A tryptophan on a helix of ribonuclease H from Tissierellia marks this site, along with a nearby alanine and tyrosine. The binder is a helical miniprotein of 68 residues. All structures and binding effects described here come from computation, and none has been measured.

Target sequence: MDKIIIYTDGACSGNQNENNKGGYGAVLIYKEHKKEIYGGEKNTTNNRMELKGCIEALKLLKRNDIPVEVYTDSAYLCNCMNQKWYEKWRKNGWKNSKKKPVENRDLWIELIKLVESFDSIKFIKVKGHSGIELNELADSLANKGIEELE

Starting binder: DPEDEMAELIQEIERLFRQYRGSGDPELARAAREFQRIIESDSSTEEKVRQLRELLKRLKALAKRLSQ

A model of the two together, with the target as the first chain:
Amino acid sequence: MDKIIIYTDGACSGNQNENNKGGYGAVLIYKEHKKEIYGGEKNTTNNRMELKGCIEALKLLKRNDIPVEVYTDSAYLCNCMNQKWYEKWRKNGWKNSKKKPVENRDLWIELIKLVESFDSIKFIKVKGHSGIELNELADSLANKGIEELE
Amino acid sequence: DPEDEMAELIQEIERLFRQYRGSGDPELARAAREFQRIIESDSSTEEKVRQLRELLKRLKALAKRLSQ
Repeated sequence: MDKIIIYTDGACSGNQNENNKGGYGAVLIYKEHKKEIYGGEKNTTNNRMELKGCIEALKLLKRNDIPVEVYTDSAYLCNCMNQKWYEKWRKNGWKNSKKKPVENRDLWIELIKLVESFDSIKFIKVKGHSGIELNELADSLANKGIEELE
Repeated sequence: DPEDEMAELIQEIERLFRQYRGSGDPELARAAREFQRIIESDSSTEEKVRQLRELLKRLKALAKRLSQ
């Protein structure tokens, strides 16, 4: 069965307490077609860029009836999506058990809305530095996003 | 709440891995393999949290040594 395959990655450079730069990258594949995207953001985190890369890739899809598989090395993203932690967060007004806003709430809300619009979507954890060319390309694109912020 | 704690543990563990990924340290590589094993296991969320707490403790000690 034909699928849309997406590899995403996020990156940050610099110290967390300084004006840092982050970037996201994604590679989208459907049949013989390949599309590469990237972008950058100042004053951000790795996890925000992991979410942003996924969001921006899904926003490019014009159809929701083709199975989608998203490959990422982010356990943060994969576990939330696969264990559906967001269902409890929505019920609790997007607060964690400590009654604080869930980290990255703004991006989670956007991502979940997109994910729920697709008939079939899976999130698959890849091992970091596993030699998978498409994961390495997504990492390179994320770094390109950082470099172009100048 | 074990799901919230698991989310927090994963975020902190992954931050440490990213901070020190260029070190080439073999203990960091072993910790990364253990992290993957815990995440992929069929264990309950509570058991995974217990294992992730132990892993984070080891990573913090490693990070202190690598920060020199």

At the start, binder residues E3, M6, A7 and I10 in the first helix gather around that tryptophan, W85. Further along, binder E14 hydrogen-bonds to the backbone of target A75 and Y76. The binder's second helix contributes F35, Q36 and I39.

## Mutant 1: E3R

Under E3R, interaction with the target is predicted to be disfavoured. Binder E3 rests on target W85 and forms a salt bridge with K88. Arginine could repel that lysine, though the mutant yields no reliable pose to confirm this.

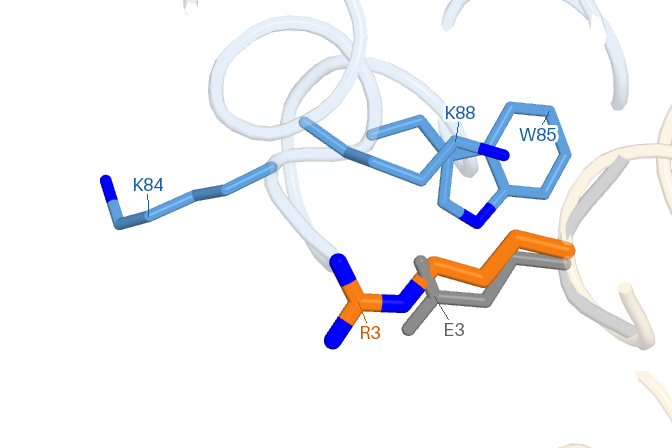
E3R beside target K84, W85 and K88, with the old side chain in gray, the new one in orange and target residues in blue. Each close-up shows one of several predicted models, with close polar atoms joined by dashes; the text follows the consensus of the predictions, so the two can differ.

## Mutant 2: E14D

Compared with the starting design, the binder carrying E14D shows a loss of predicted affinity. Aspartate keeps the charge but is one carbon shorter, which may make the backbone of target A75 and Y76 awkward to reach. The mutant's placement is uncertain.

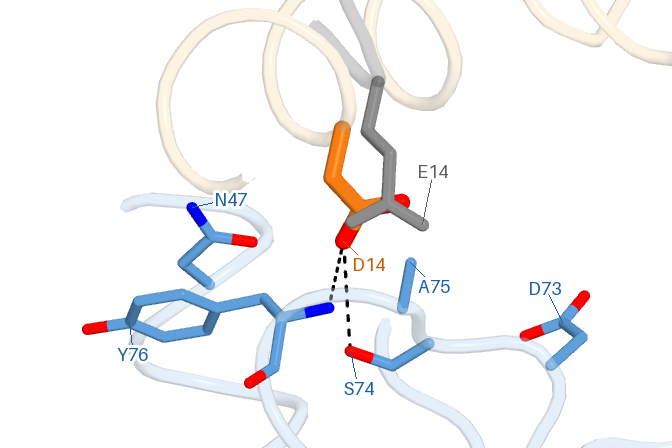
E14D near target S74, A75 and Y76.

## Mutant 3: E14M

Under E14M, modelled binding is far worse. Methionine has the length but lacks the carboxylate that bonds to the backbone of target A75 and Y76. That is the likely cost, although no dependable complex emerges.

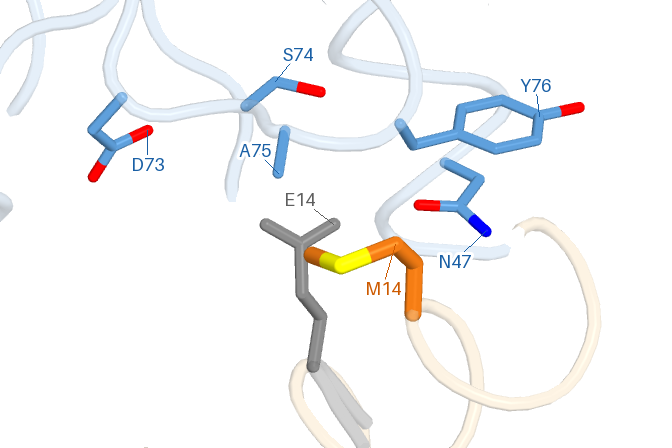
E14M with target N47, A75 and Y76.

## Mutant 4: A7V

Predicted affinity after A7V stands above that of the starting design. Alanine touches only target W85, whereas valine also reaches Y76, and binder Q11 gains a hydrogen bond to target N47. The extra methyl groups plausibly fill space between the aromatic rings. A7V is carried forward.

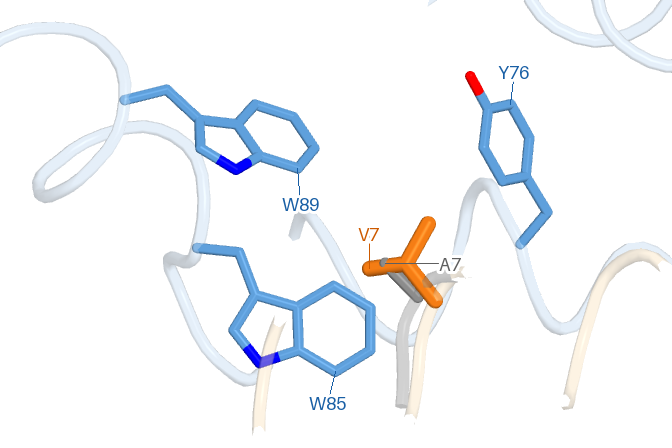
A7V among target Y76, W85 and W89.

## Mutant 5: E8Q

Judged against the best design so far, E8Q confers essentially no change in computed binding. Binder E8, initially salt-bridged to target K98, by now only grazes it, so its charge probably matters little. Glutamine finds no lasting partner, while binder D4 settles against target S97. The change is not kept.

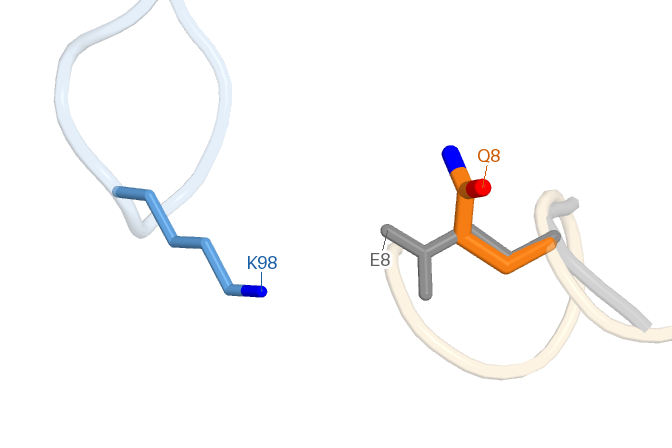
E8Q beside target K98.

## Mutant 6: E14D

As for E14D, now tried with V7 in place, the binder is predicted to end up binding far worse. Aspartate retains the contacts with target A75 and Y76. Elsewhere, binder R18 and R21 gain salt bridges to target D73, and binder Q36 loses its hydrogen bond to target K125. The shorter side chain may hold on only by pulling the binder into a poorer position.

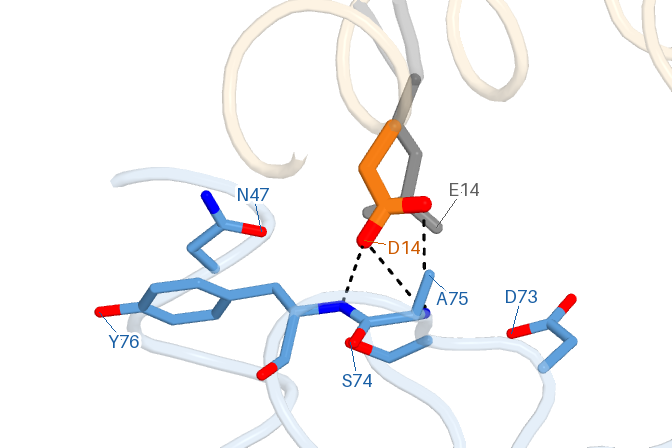
E14D near target D73, A75 and Y76.

## Mutant 7: I39T

Under I39T, interaction with the target is expected to be favoured. This second-helix isoleucine only brushes target N79, and threonine lightly meets both N79 and Q83. A small polar group may suit these amides, but the contacts do not clearly explain the gain, since binder V7 loses target Y76 and binder Q36 loses target K125. I39T is carried forward.

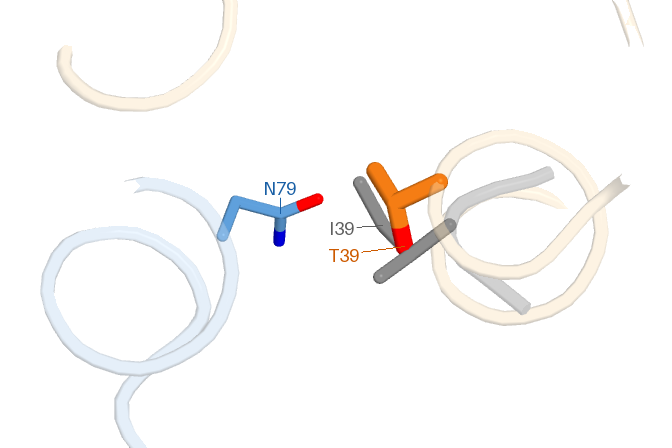
I39T beside target N79.

## Mutant 8: E14H

Compared with the best design so far, the binder carrying E14H shows a large loss of predicted affinity. No trustworthy pose results. A rigid, mostly neutral ring probably cannot reproduce glutamate's bonds to the backbone of target A75 and Y76.

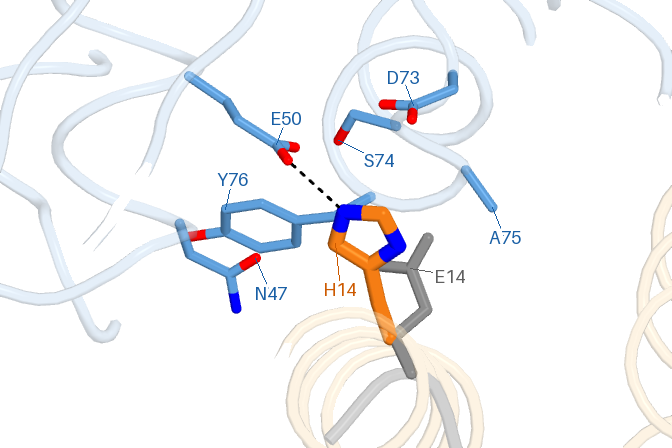
E14H with target E50, D73, A75 and Y76.

## Mutant 9: R18K

Under R18K, computed binding is far worse. Arginine, in the first helix, lies against target N46, while lysine instead pairs with E50 and D73. Binder R21 gains a salt bridge to target D139 and binder T39 a backbone hydrogen bond to target Q83, but binder I10 leaves target Y76 and N79. The new charge pairs may draw the helix away from a better fit.

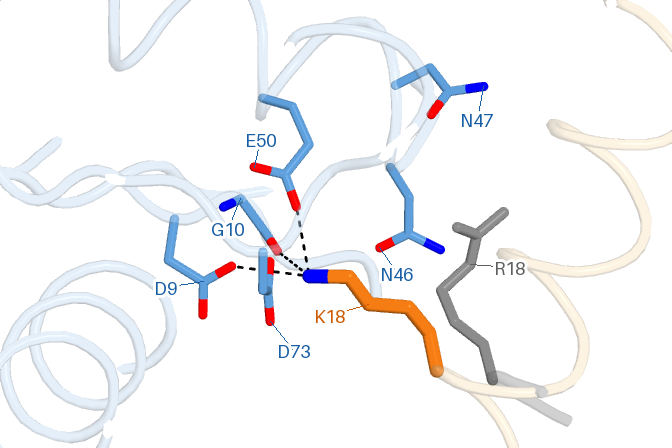
R18K near target N46, E50 and D73.

## Mutant 10: D4N

Predicted affinity after D4N stands far below that of the best design so far. Binder D4, early in the first helix, touches target N96 and hydrogen-bonds to the side chain and backbone of S97. Asparagine still touches both residues but bonds to W89 and the K95 backbone instead. Binder Q11 also switches its hydrogen bond from target N47 to E103. The target loop seems to prefer a carboxylate at S97.

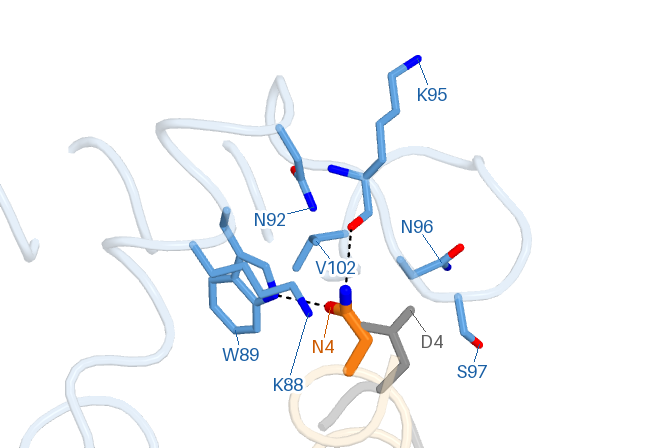
D4N with target W89, K95, N96 and S97.

## Mutant 11: E3R

Judged against the best design so far, which now carries A7V+I39T, E3R confers diminished binding in the prediction. Arginine leans on target W85 but gives up glutamate's salt bridge to K88. Placing like charges together probably adds to the cost.

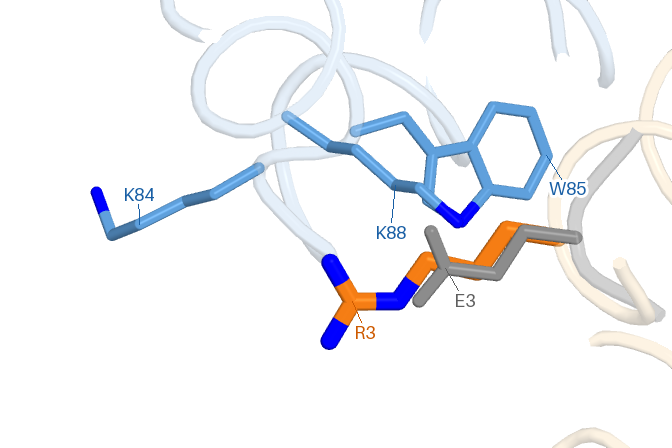
E3R near target K84, W85 and K88.

## Mutant 12: E14K

With E14K, the binder is expected to end up binding far worse. Lysine reverses the charge and cannot accept hydrogen bonds from the backbone of target A75 and Y76. This explanation rests on chemistry, as the mutant cannot be placed reliably.

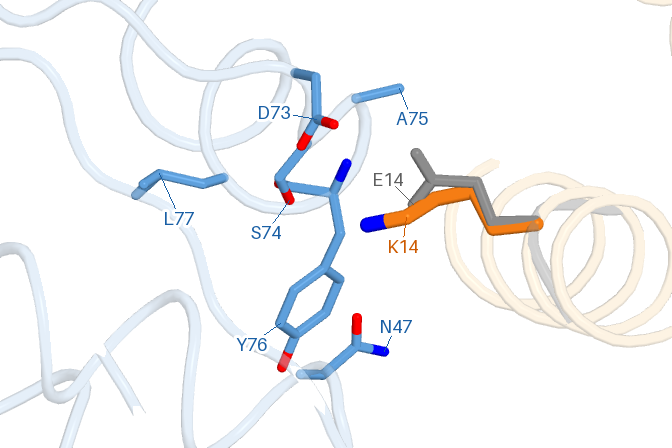
E14K laid onto the earlier design's pose, near target D73, A75 and Y76.

## Mutant 13: A32G

Under A32G, the modelled interaction is essentially unaffected. Neither alanine nor glycine at this second-helix position keeps in touch with the target, which fits the neutral result. Alanine stays.

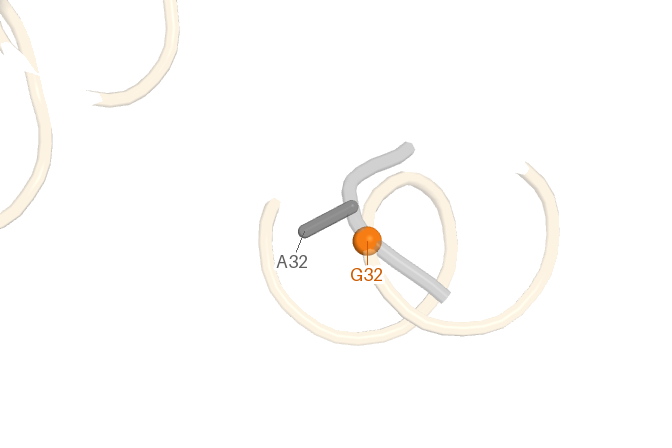
A32G, with no target residue close enough to draw.

## Mutant 14: F35Y

Compared with the best design so far, the binder carrying F35Y shows a steep loss of computed affinity. Binder F35 reaches from the second helix to target A75. An added hydroxyl might crowd that spot or be buried without a partner, but no reliable pose distinguishes these possibilities.

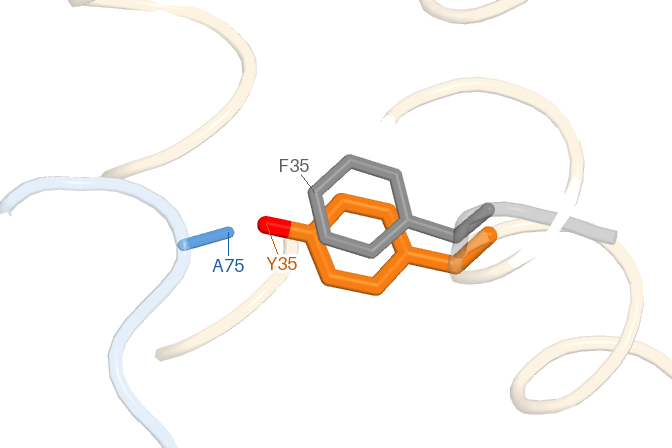
F35Y beside target A75.

## Mutant 15: E3M

Under E3M, predicted binding is better. Methionine trades the salt bridge with target K88 for packing against W85, K88 and W89. Binder T39 gains a backbone hydrogen bond to target Q83, while binder I10 loses target Y76 and N79. A flexible nonpolar chain appears to suit the tryptophans and the lysine's hydrocarbon stem better than either charge does. E3M is carried forward.

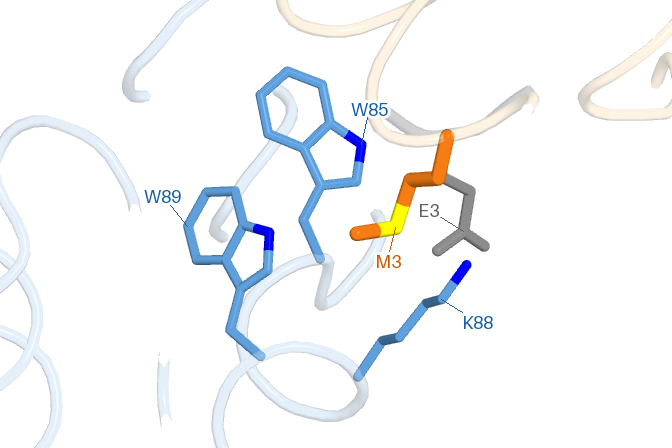
E3M among target W85, K88 and W89.

## Mutant 16: I10L

Modelled affinity after I10L stands below that of the best design so far. Isoleucine sits against target A75 and W85, and leucine keeps W85 but exchanges A75 for N79. Binder D1 loses target S97, and binder T39 its bond to target Q83. Moving the side chain's branch point may unsettle the wider fit.

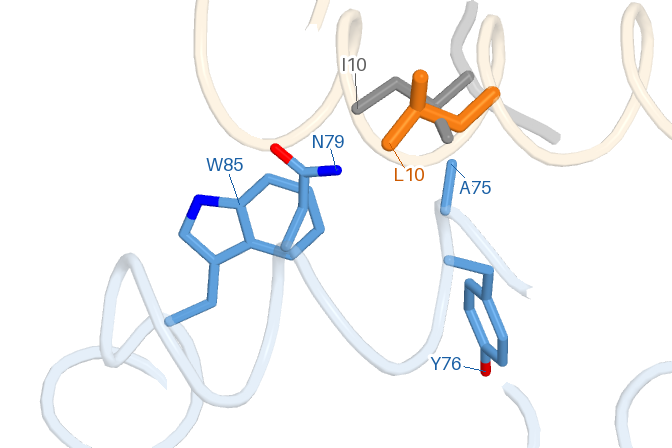
I10L with target A75, Y76, N79 and W85.

## Mutant 17: Q11M

Judged against the best design so far, Q11M confers no real change in predicted binding. This first-helix glutamine hydrogen-bonds to target N47 and lies on Y76. Methionine keeps Y76 and adds contact with E103, perhaps offsetting the lost bond. Glutamine stays.

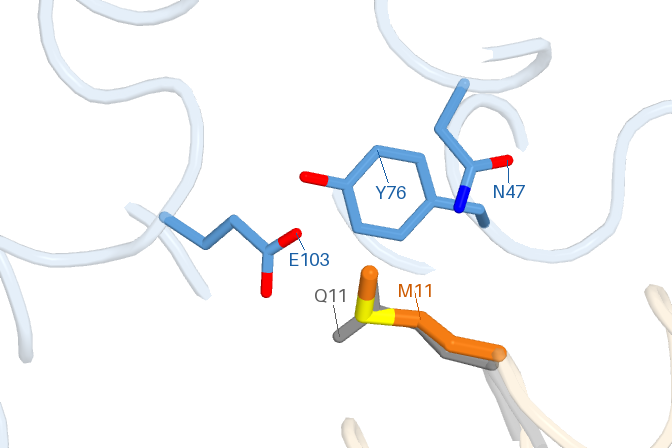
Q11M near target N47, Y76 and E103.

## Mutant 18: E14S

As for E14S, the binder ends up binding worse in the model. Serine only skims target A75 and appears too short to make glutamate's bonds to the backbone of A75 and Y76.

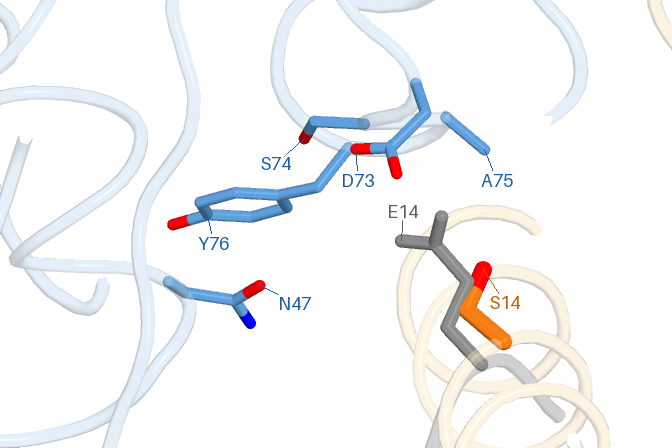
E14S with target S74, A75 and Y76.

## Mutant 19: Q19R

Under Q19R, interaction with the target is predicted to be about the same. Although next to binder R18, neither side chain engages the target consistently, so the added charge likely has nothing to act on. The change is not kept.

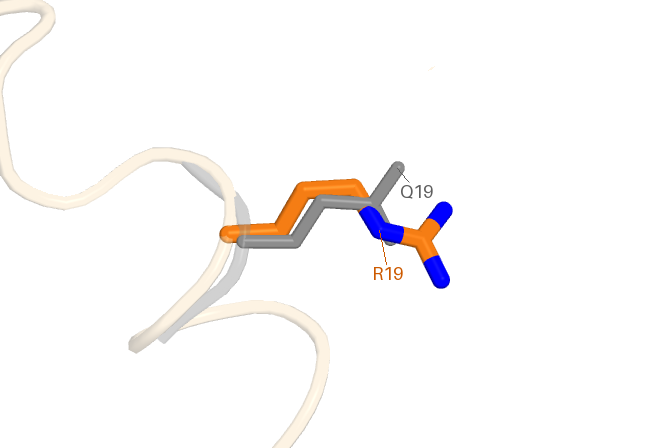
Q19R, with no target residue near enough to show.

## What the target asks of a binder

The best design overall is A7V+I39T+E3M, which has a confidently modelled interface and is predicted to bind far better than the start.

Final binder: DPMDEMVELIQEIERLFRQYRGSGDPELARAAREFQRITESDSSTEEKVRQLRELLKRLKALAKRLSQ

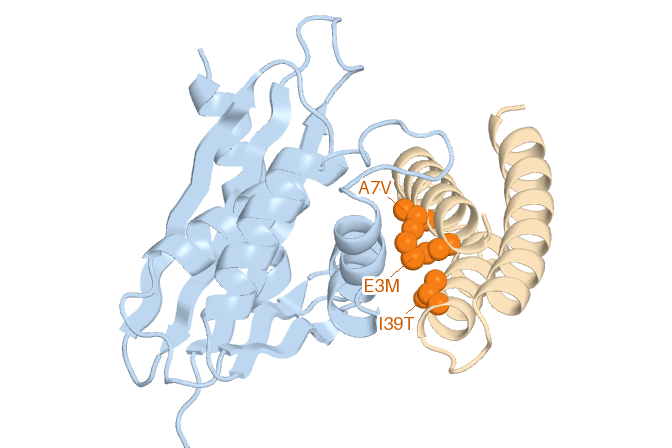
The final complex, with the target in pale blue, the binder in pale orange and the side chains changed by E3M, A7V and I39T as orange spheres.

The predictions favour a nonpolar face against target W85 and W89, built from methionine at binder position 3 and valine at 7, alongside the untested M6. Against target A75 they favour isoleucine at binder position 10 and phenylalanine at 35, where even their close relatives, leucine and tyrosine respectively, fare worse.

Acidic anchors flank this face. Binder D4 holds target S97, and binder E14 holds the backbone of target A75 and Y76. Glutamate outperforms every replacement tried at 14, suggesting that both its reach and its carboxylate matter. The predictions also prefer arginine to lysine at binder position 18, and threonine to isoleucine at 39, beside target N79 and Q83.

Binder positions 8, 11, 19 and 32 each tolerate the one change tried. The predictions argue against a positive charge at 3, a neutral amide at 4, and trusting a change merely because it looks conservative or adds salt bridges.